Substitutions in a nanobody against toxin HigB-2

The target is toxin HigB-2 from Omnitrophica bacterium RIFCSPHIGHO2_02_FULL_51_18.

Target sequence: MQFIETTVFTKLICELLSEKEYWGLQTALAGNPKAGDLIPGGRGLRKIRWRSGKKGKGKSGGIRVIYYCFSTERLYMIYAYEKSKQGDLTKHQLKVLSAYVVKGVL

Starting nanobody, numbered sequentially: QVQLVESGGGLVQPGGSLRLSCAASRSISDMLSVGWYRQAPGKERESVASHLFGGITIYADSVKGRFTISRDNAKNTVYLQMNSLKPEDTAVYYCTTEEAGVRGPSWGQGTQVTVSS

The predicted pose of the binder on its target:
């Protein structure tokens, strides 16, 4: 299983999850690459929730990870954010992130 | 390709301040990241400050509390305010952007910052 990260994702995930927590996420996705929900209008982007204890996150201290399942052996890790900062991506944010998929640059 | 032009570098005494600017040839509002890297002689290029998609800023530990990244989307310009400068901050500073759908980051030509002891 390959996990290909955008530069933005790499910076964000280091801030949001411990190495152990991120390894747990990777293990879960390796077992079920389609575990995340398809995002309406996301052109194949998926959203999965993950819990973070790294920075003393509160009760809803989960994060959301945005990824694209290219195949059962290759996932593109695109973006991550704290639920406390926003619940859903805006239409504009989704359009920007989906460019990774639509333009085929991944 | 976006063109990036840095300005505002120069020679400054320790404890001084500089403000770097980076003019982009087109809109930066939809970029996944805008940021600043630096490279000192004989060292690898390192991230200094990033303004990420969604409004998150990230700083190298060595500059936290002293440097501030900001952007003006209307002017397609990224700024780095550098305060309390130290000789260790001497480097060429590069503006960089990342766009979804474009392979790899774009880089400016760099601007020299020299903090004299």
């Amino acid at each position: 299983m390959q996990f290909i990260e955008t530069t933005v994702f790499t910076k964000l995930i280091c801030e949001l999850l411990s190495e152990k927590e991120y390894w747990g996420l990777q293990t879960a996705l390796a077992g079920n690459p389609k575990a995340g929900d398809l995002i309406p209008g996301g052109r194949g982007l998926r959203k999965i929730r993950w819990r973070s204890g790294k920075k003393g996150k509160g009760k809803s201290g989960g994060i959301r990870v945005i990824y694209y399942c290219f195949s059962t052996e290759r996932l593109y890790m695109i973006y991550a954010y704290e639920k406390s900062k926003q619940g859903d991506l805006t239409k504009h944010q989704l359009k920007v992130l989906s460019a990774y998929v639509v333009k085929g640059v991944l | 390709q976006v063109q990036l032009v840095e300005s505002g570098g120069g020679l400054v005494q320790p404890g001084g301040s500089l403000r770097l600017s980076c003019a982009a040839s087109r809109s930066i509002s939809d970029m996944l990241s805008v940021g600043w890297y630096r490279q000192a002689p004989g060292k690898e290029r390192e991230s200094v400050a990033s303004h990420l998609f969604g409004g998150i800023t990230i700083y190298a530990d060595s500059v936290k509390g002293r440097f501030t990244i900001s952007r003006d989307n209307a002017k397609n310009t990224v700024y780095l305010q550098m305060n309390s400068l130290k000789p260790e901050d001497t480097a060429v500073y590069y503006c960089t952007t990342e766009e979804a759908g474009v392979r790899g980051p774009s880089w400016g030509q760099g601007t020299q910052v020299t903090v004299s002891s």

All structures and binding effects described here are computed, not measured.

The first candidate changes S to N at position 33 in CDR1 and F to M at position 53 in CDR2. S33 grazes target V8, while F53 rests against target Y79, Q93, V96 and L97 and forms a backbone hydrogen bond with Y79. As for this pair, the binder is predicted to end up binding about as well as before, so the parent sequence stays. N33 remains marginal and M53 keeps the same partners, suggesting that an aromatic ring is unnecessary there.

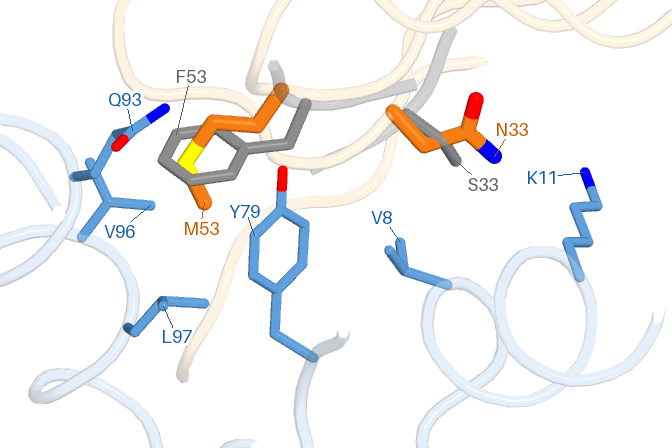
S to N at position 33 and F to M at position 53, with old side chains gray, new ones orange and target V8, K11, Y79, Q93, V96 and L97 blue. In every panel, a dashed line is a polar contact in that particular model; the text goes by what most predictions agree on, which may be fewer bonds.

Next come G to D at position 101 and V to D at position 102, in CDR3. Both original residues brush target V105, and G101 also skims target A99, Y100 and K103. The double substitution compromises predicted affinity and is dropped. No reliable bound structure emerges. Charges may be unwelcome beside this largely nonpolar surface, but the two effects cannot be separated.

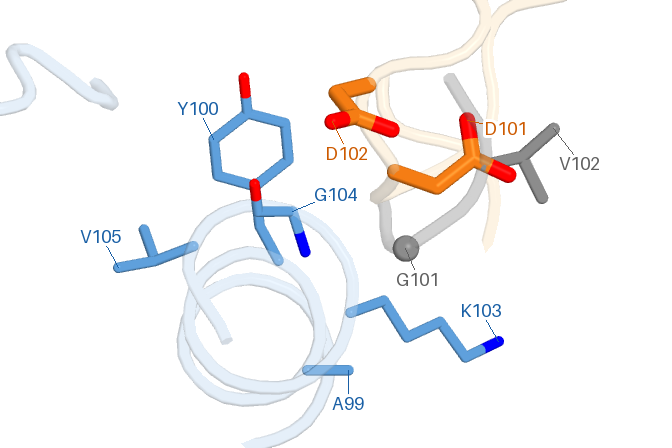
G to D at position 101 and V to D at position 102, near target A99, Y100, K103 and V105.

In CDR1, D30 hydrogen-bonds to target H92 and lies against target V96. Binding-wise, the candidate with D to Y at position 30 is predicted to be impaired, and it is set aside. Its placement is uncertain, but a bulky ring probably cannot reproduce the short polar link to the histidine.

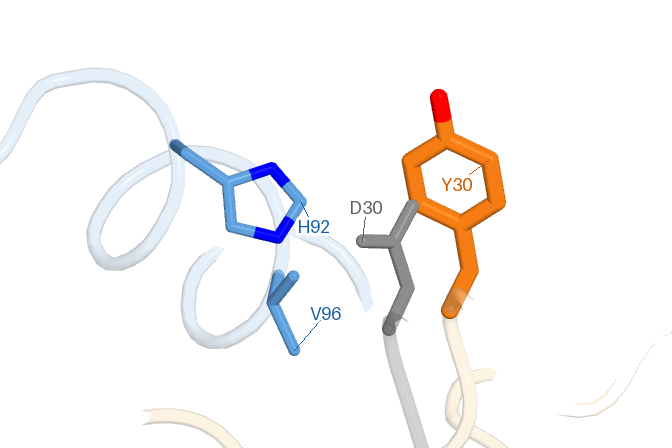
D to Y at position 30, beside target H92 and V96.

Another candidate tries D to K at position 30, replacing the same partner of target H92 and V96. Owing to this substitution, the modelled complex weakens, and D30 stays. The binding geometry is again unresolved. Taken with the tyrosine result, this suggests that the site prefers a small acidic side chain.

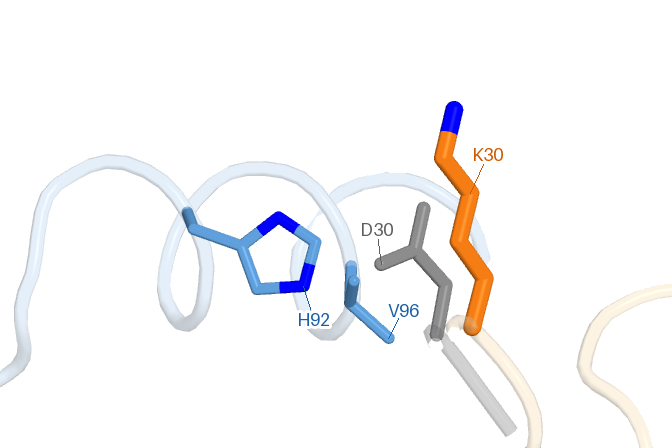
D to K at position 30, beside target H92 and V96.

E98 in CDR3 touches target T7 and hydrogen-bonds to it. As for E to Q at position 98, the binder is expected to end up binding worse, and the parent sequence is retained. There is no dependable structure to inspect, but glutamine nearly matches glutamate in shape, so the charged carboxylate likely matters.

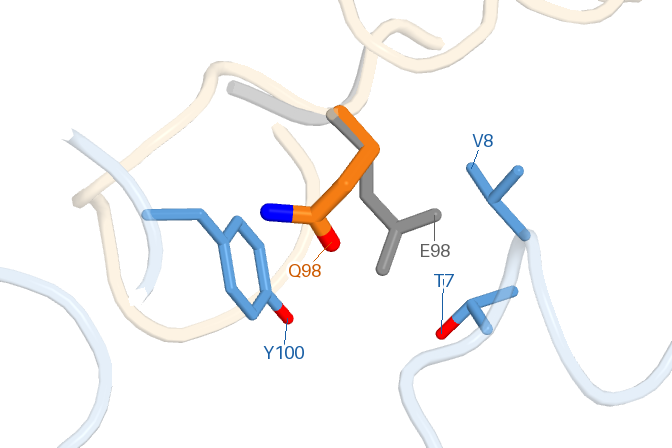
E to Q at position 98, near target T7, V8 and Y100.

S to D at position 50 alters a CDR2 residue that hydrogen-bonds to target K11. The substitution leaves predicted affinity about the same and is not carried forward. D50 forms a salt bridge with that lysine, and binder L32, L52 and E98 gain contact with target V8. The cost of stripping water from the charges may cancel the benefit.

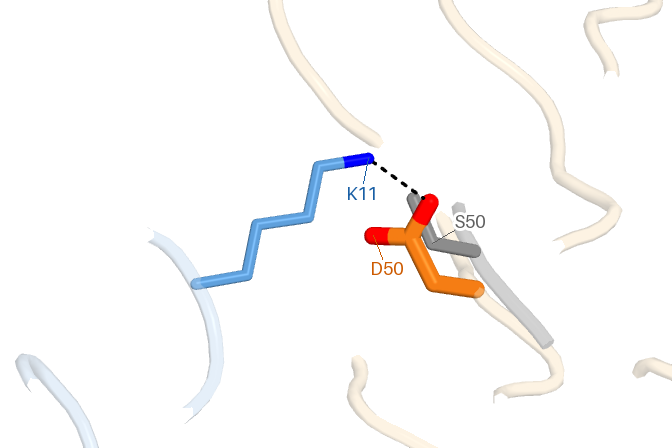
S to D at position 50, facing target K11.

The next candidate combines L to W at position 52 with F to Y at position 53. L52 leans on target L12, and F53 on target Y79, Q93, V96 and L97. Binding-wise, this variant is computed to be impaired, and it is discarded. It cannot be placed with confidence. Enlarging both neighbors may crowd the interface, though neither can be singled out.

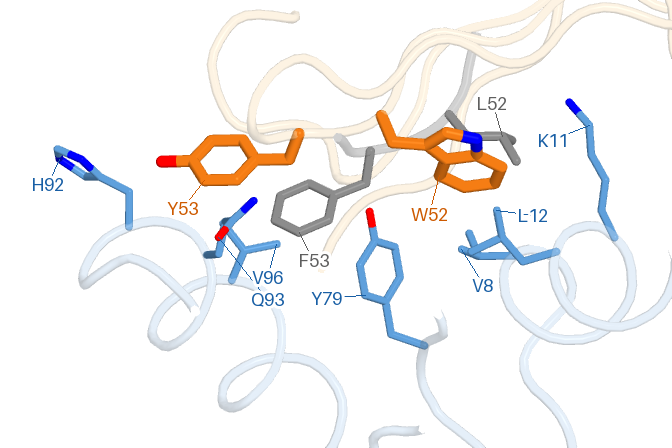
L to W at position 52 and F to Y at position 53, near target V8, K11, L12, Y79, Q93 and V96.

G to L at position 101 adds a side chain where the binder just skirts target A99, Y100, K103 and V105. Owing to this substitution, the complex is predicted to weaken, so glycine remains. No trustworthy arrangement is found. Since the earlier candidate with aspartate here also suffers, the loop may need glycine's small size or backbone freedom.

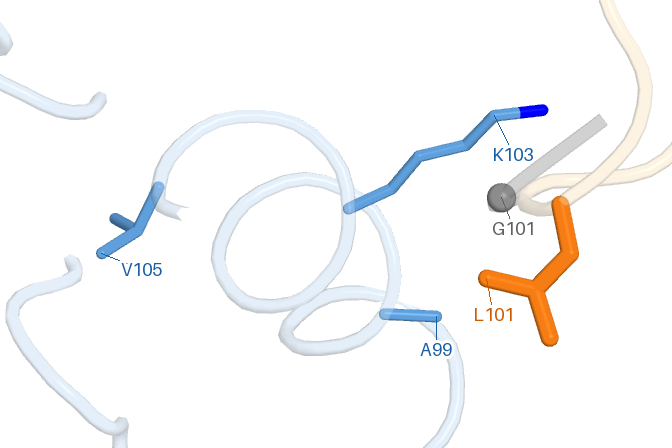
G to L at position 101, near target A99, K103 and V105.

E to T at position 98 puts a short, branched side chain in place of the glutamate bonded to target T7. As for this substitution, the binder ends up binding worse in the prediction, and E98 is kept. The contacts are unclear, but threonine lacks both glutamate's reach and its charge.

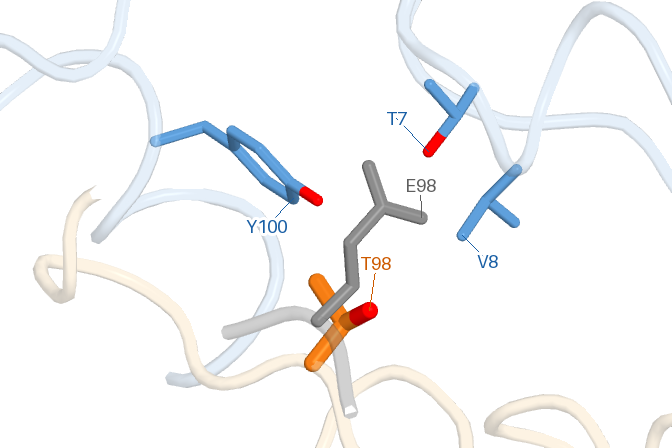
E to T at position 98, near target T7, V8 and Y100.

E to N at position 98 offers target T7 a short amide in place of that glutamate. The substitution compromises computed affinity and is not adopted. Again the binder has no settled placement. Glutamine, threonine and asparagine can all hydrogen-bond, so polarity alone appears insufficient here.

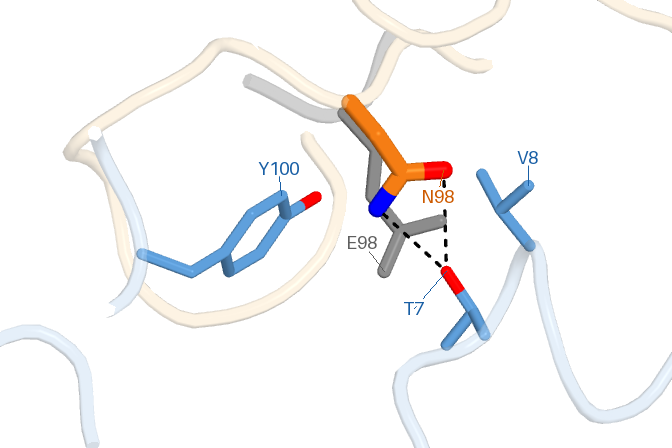
E to N at position 98, near target T7, V8 and Y100.

S to R at position 29 in CDR1 comes together with I to L at position 58 in CDR2. S29 has no consistent contact, while I58 sits against target K11 and E15. Binding-wise, the variant is predicted to be improved, and it becomes the parent sequence. R29 lightly touches target H92, L58 keeps the same partners, and binder L52 gains target V8. The fit may be snugger, but neither substitution can take the credit alone.

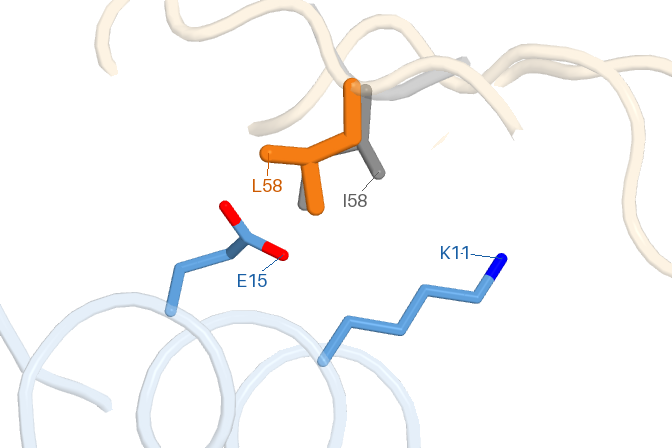
I to L at position 58, against target K11 and E15.

On this new parent come E to I at position 98 and A to Y at position 100. Binder E98 touches target T7, and binder A100 nestles against target V96 and Y100. Owing to the pair, the modelled complex weakens sharply, and both are rejected. No convincing structure results. Losing the glutamate probably hurts, as before, and tyrosine may overfill the alanine's space.

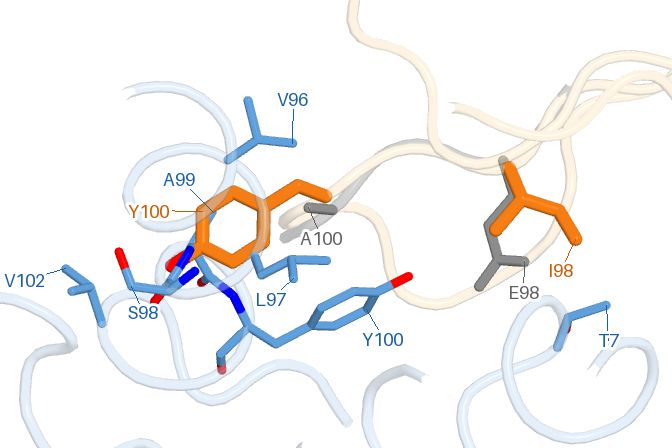
E to I at position 98 and A to Y at position 100, laid onto the parent's pose near target T7, V96, A99 and Y100.

F to L at position 53 replaces the ring lying against target Y79, Q93, V96 and L97. As for this substitution, the binder is predicted to end up binding better, making this the parent sequence. L53 preserves those contacts and the backbone bond to target Y79. Binder R29 gains a backbone hydrogen bond with target H92, D30 a salt bridge with target K95, and L32 contact with target T6. Compact, branched leucine may let the neighboring CDR1 settle closer.

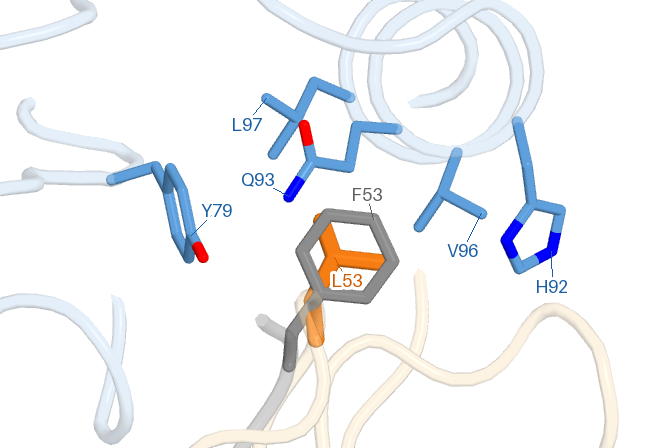
F to L at position 53, among target Y79, H92, Q93, V96 and L97.

L to A at position 32 trims a CDR1 side chain that now touches target T6, V8 and Y100. The substitution boosts predicted affinity and joins the parent sequence. A32 retains only target Y100, binder L52 gains target K11, and binder E98 loses a hydrogen bond to the backbone of target T7. These contacts do not explain the gain, although relief of crowding is plausible.

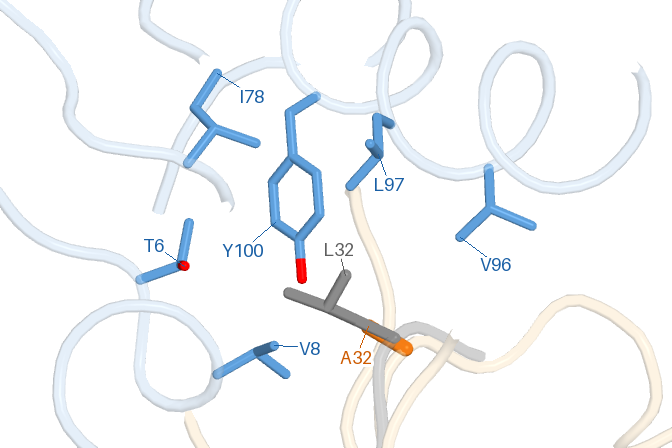
L to A at position 32, near target T6, V8, V96 and Y100.

L to F at position 52 enlarges the residue resting on target K11 and L12. Binding-wise, the candidate is predicted to be severely impaired, so leucine stays. F52 adds target V8, while binder Y37 bonds to target K11 and I56 reaches target Y81. However, binder D30 loses target K95 and V96, and S50 loses its bond to target K11. The ring probably shifts the binder, consistent with the earlier tryptophan-containing candidate.

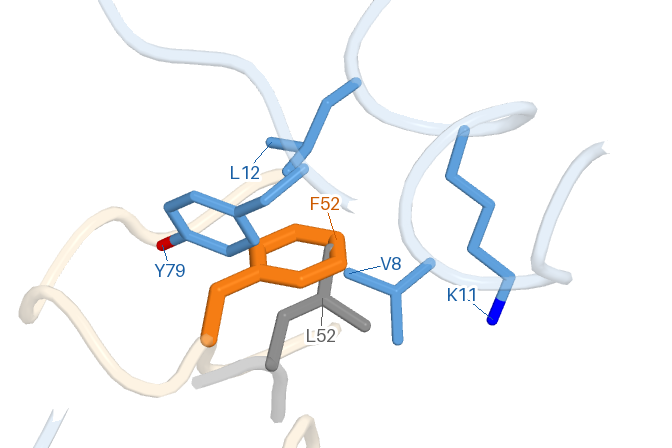
L to F at position 52, near target V8, K11, L12 and Y79.

R to N at position 29 replaces an arginine that touches and hydrogen-bonds to target H92, close to the like charge of target K95. With this substitution, the modelled complex holds about as well as before, and R29 is retained. N29 keeps only the backbone bond, and binder D30 loses target V96. Reduced repulsion may offset the losses, or the side chain may simply matter little.

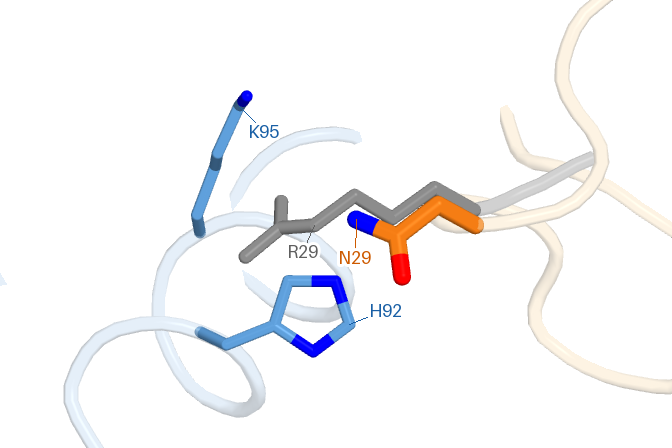
R to N at position 29, beside target H92 and K95.

P to L at position 105 changes a CDR3 residue with no lasting target contact. As for this substitution, the binder is expected to end up binding better, and it is carried forward. L105 meets target T7, and framework residues Y37 and S47 hydrogen-bond to target K11. Binder E98 gains target T6 while giving up a hydrogen bond to target T7. Both the added nonpolar contact and release from proline's rigidity could contribute.

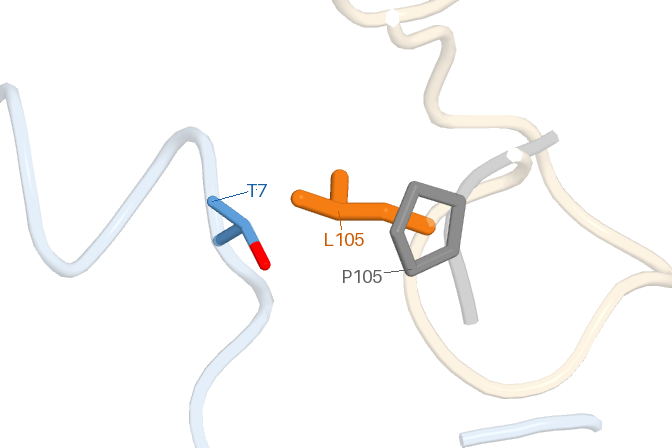
P to L at position 105, beside target T7.

This candidate is the best overall, with a confidently modelled interface and far better predicted binding than the start. It carries R29, A32, L53, L58 and L105.

Final sequence: QVQLVESGGGLVQPGGSLRLSCAASRSIRDMASVGWYRQAPGKERESVASHLLGGITLYADSVKGRFTISRDNAKNTVYLQMNSLKPEDTAVYYCTTEEAGVRGLSWGQGTQVTVSS

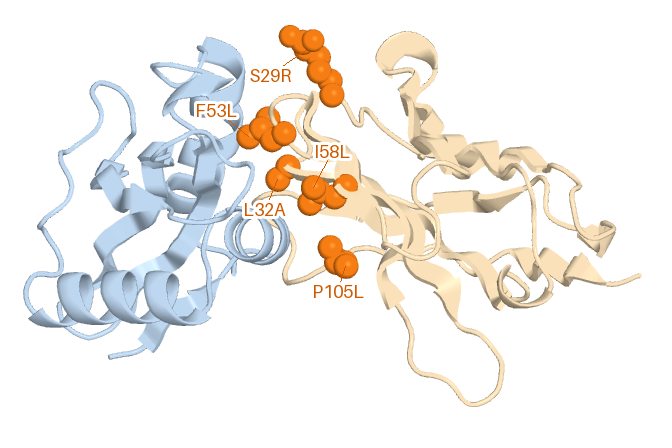
The whole final complex, with the target pale blue, the binder pale orange and the substituted side chains as orange spheres.

Against this target, the predictions favor moderately sized aliphatic side chains: binder L52 on target V8, K11 and L12, L53 on target Y79, Q93, V96 and L97, and L105 on target T7. Binder I56 and L58 extend that coverage along target K11, L12 and E15. Near target Y100, the favored binder is small, with A32, A100 and G101.

The predictions also favor two acidic anchors, binder D30 facing target H92 and K95, and binder E98 at target T6, T7 and V8. Target K11 is served by neutral hydroxyl groups from binder Y37, S47 and S50, with no evident gain from an acid at position 50. They argue against replacing either anchor, putting an aromatic ring at binder position 52 or adding a side chain at position 101.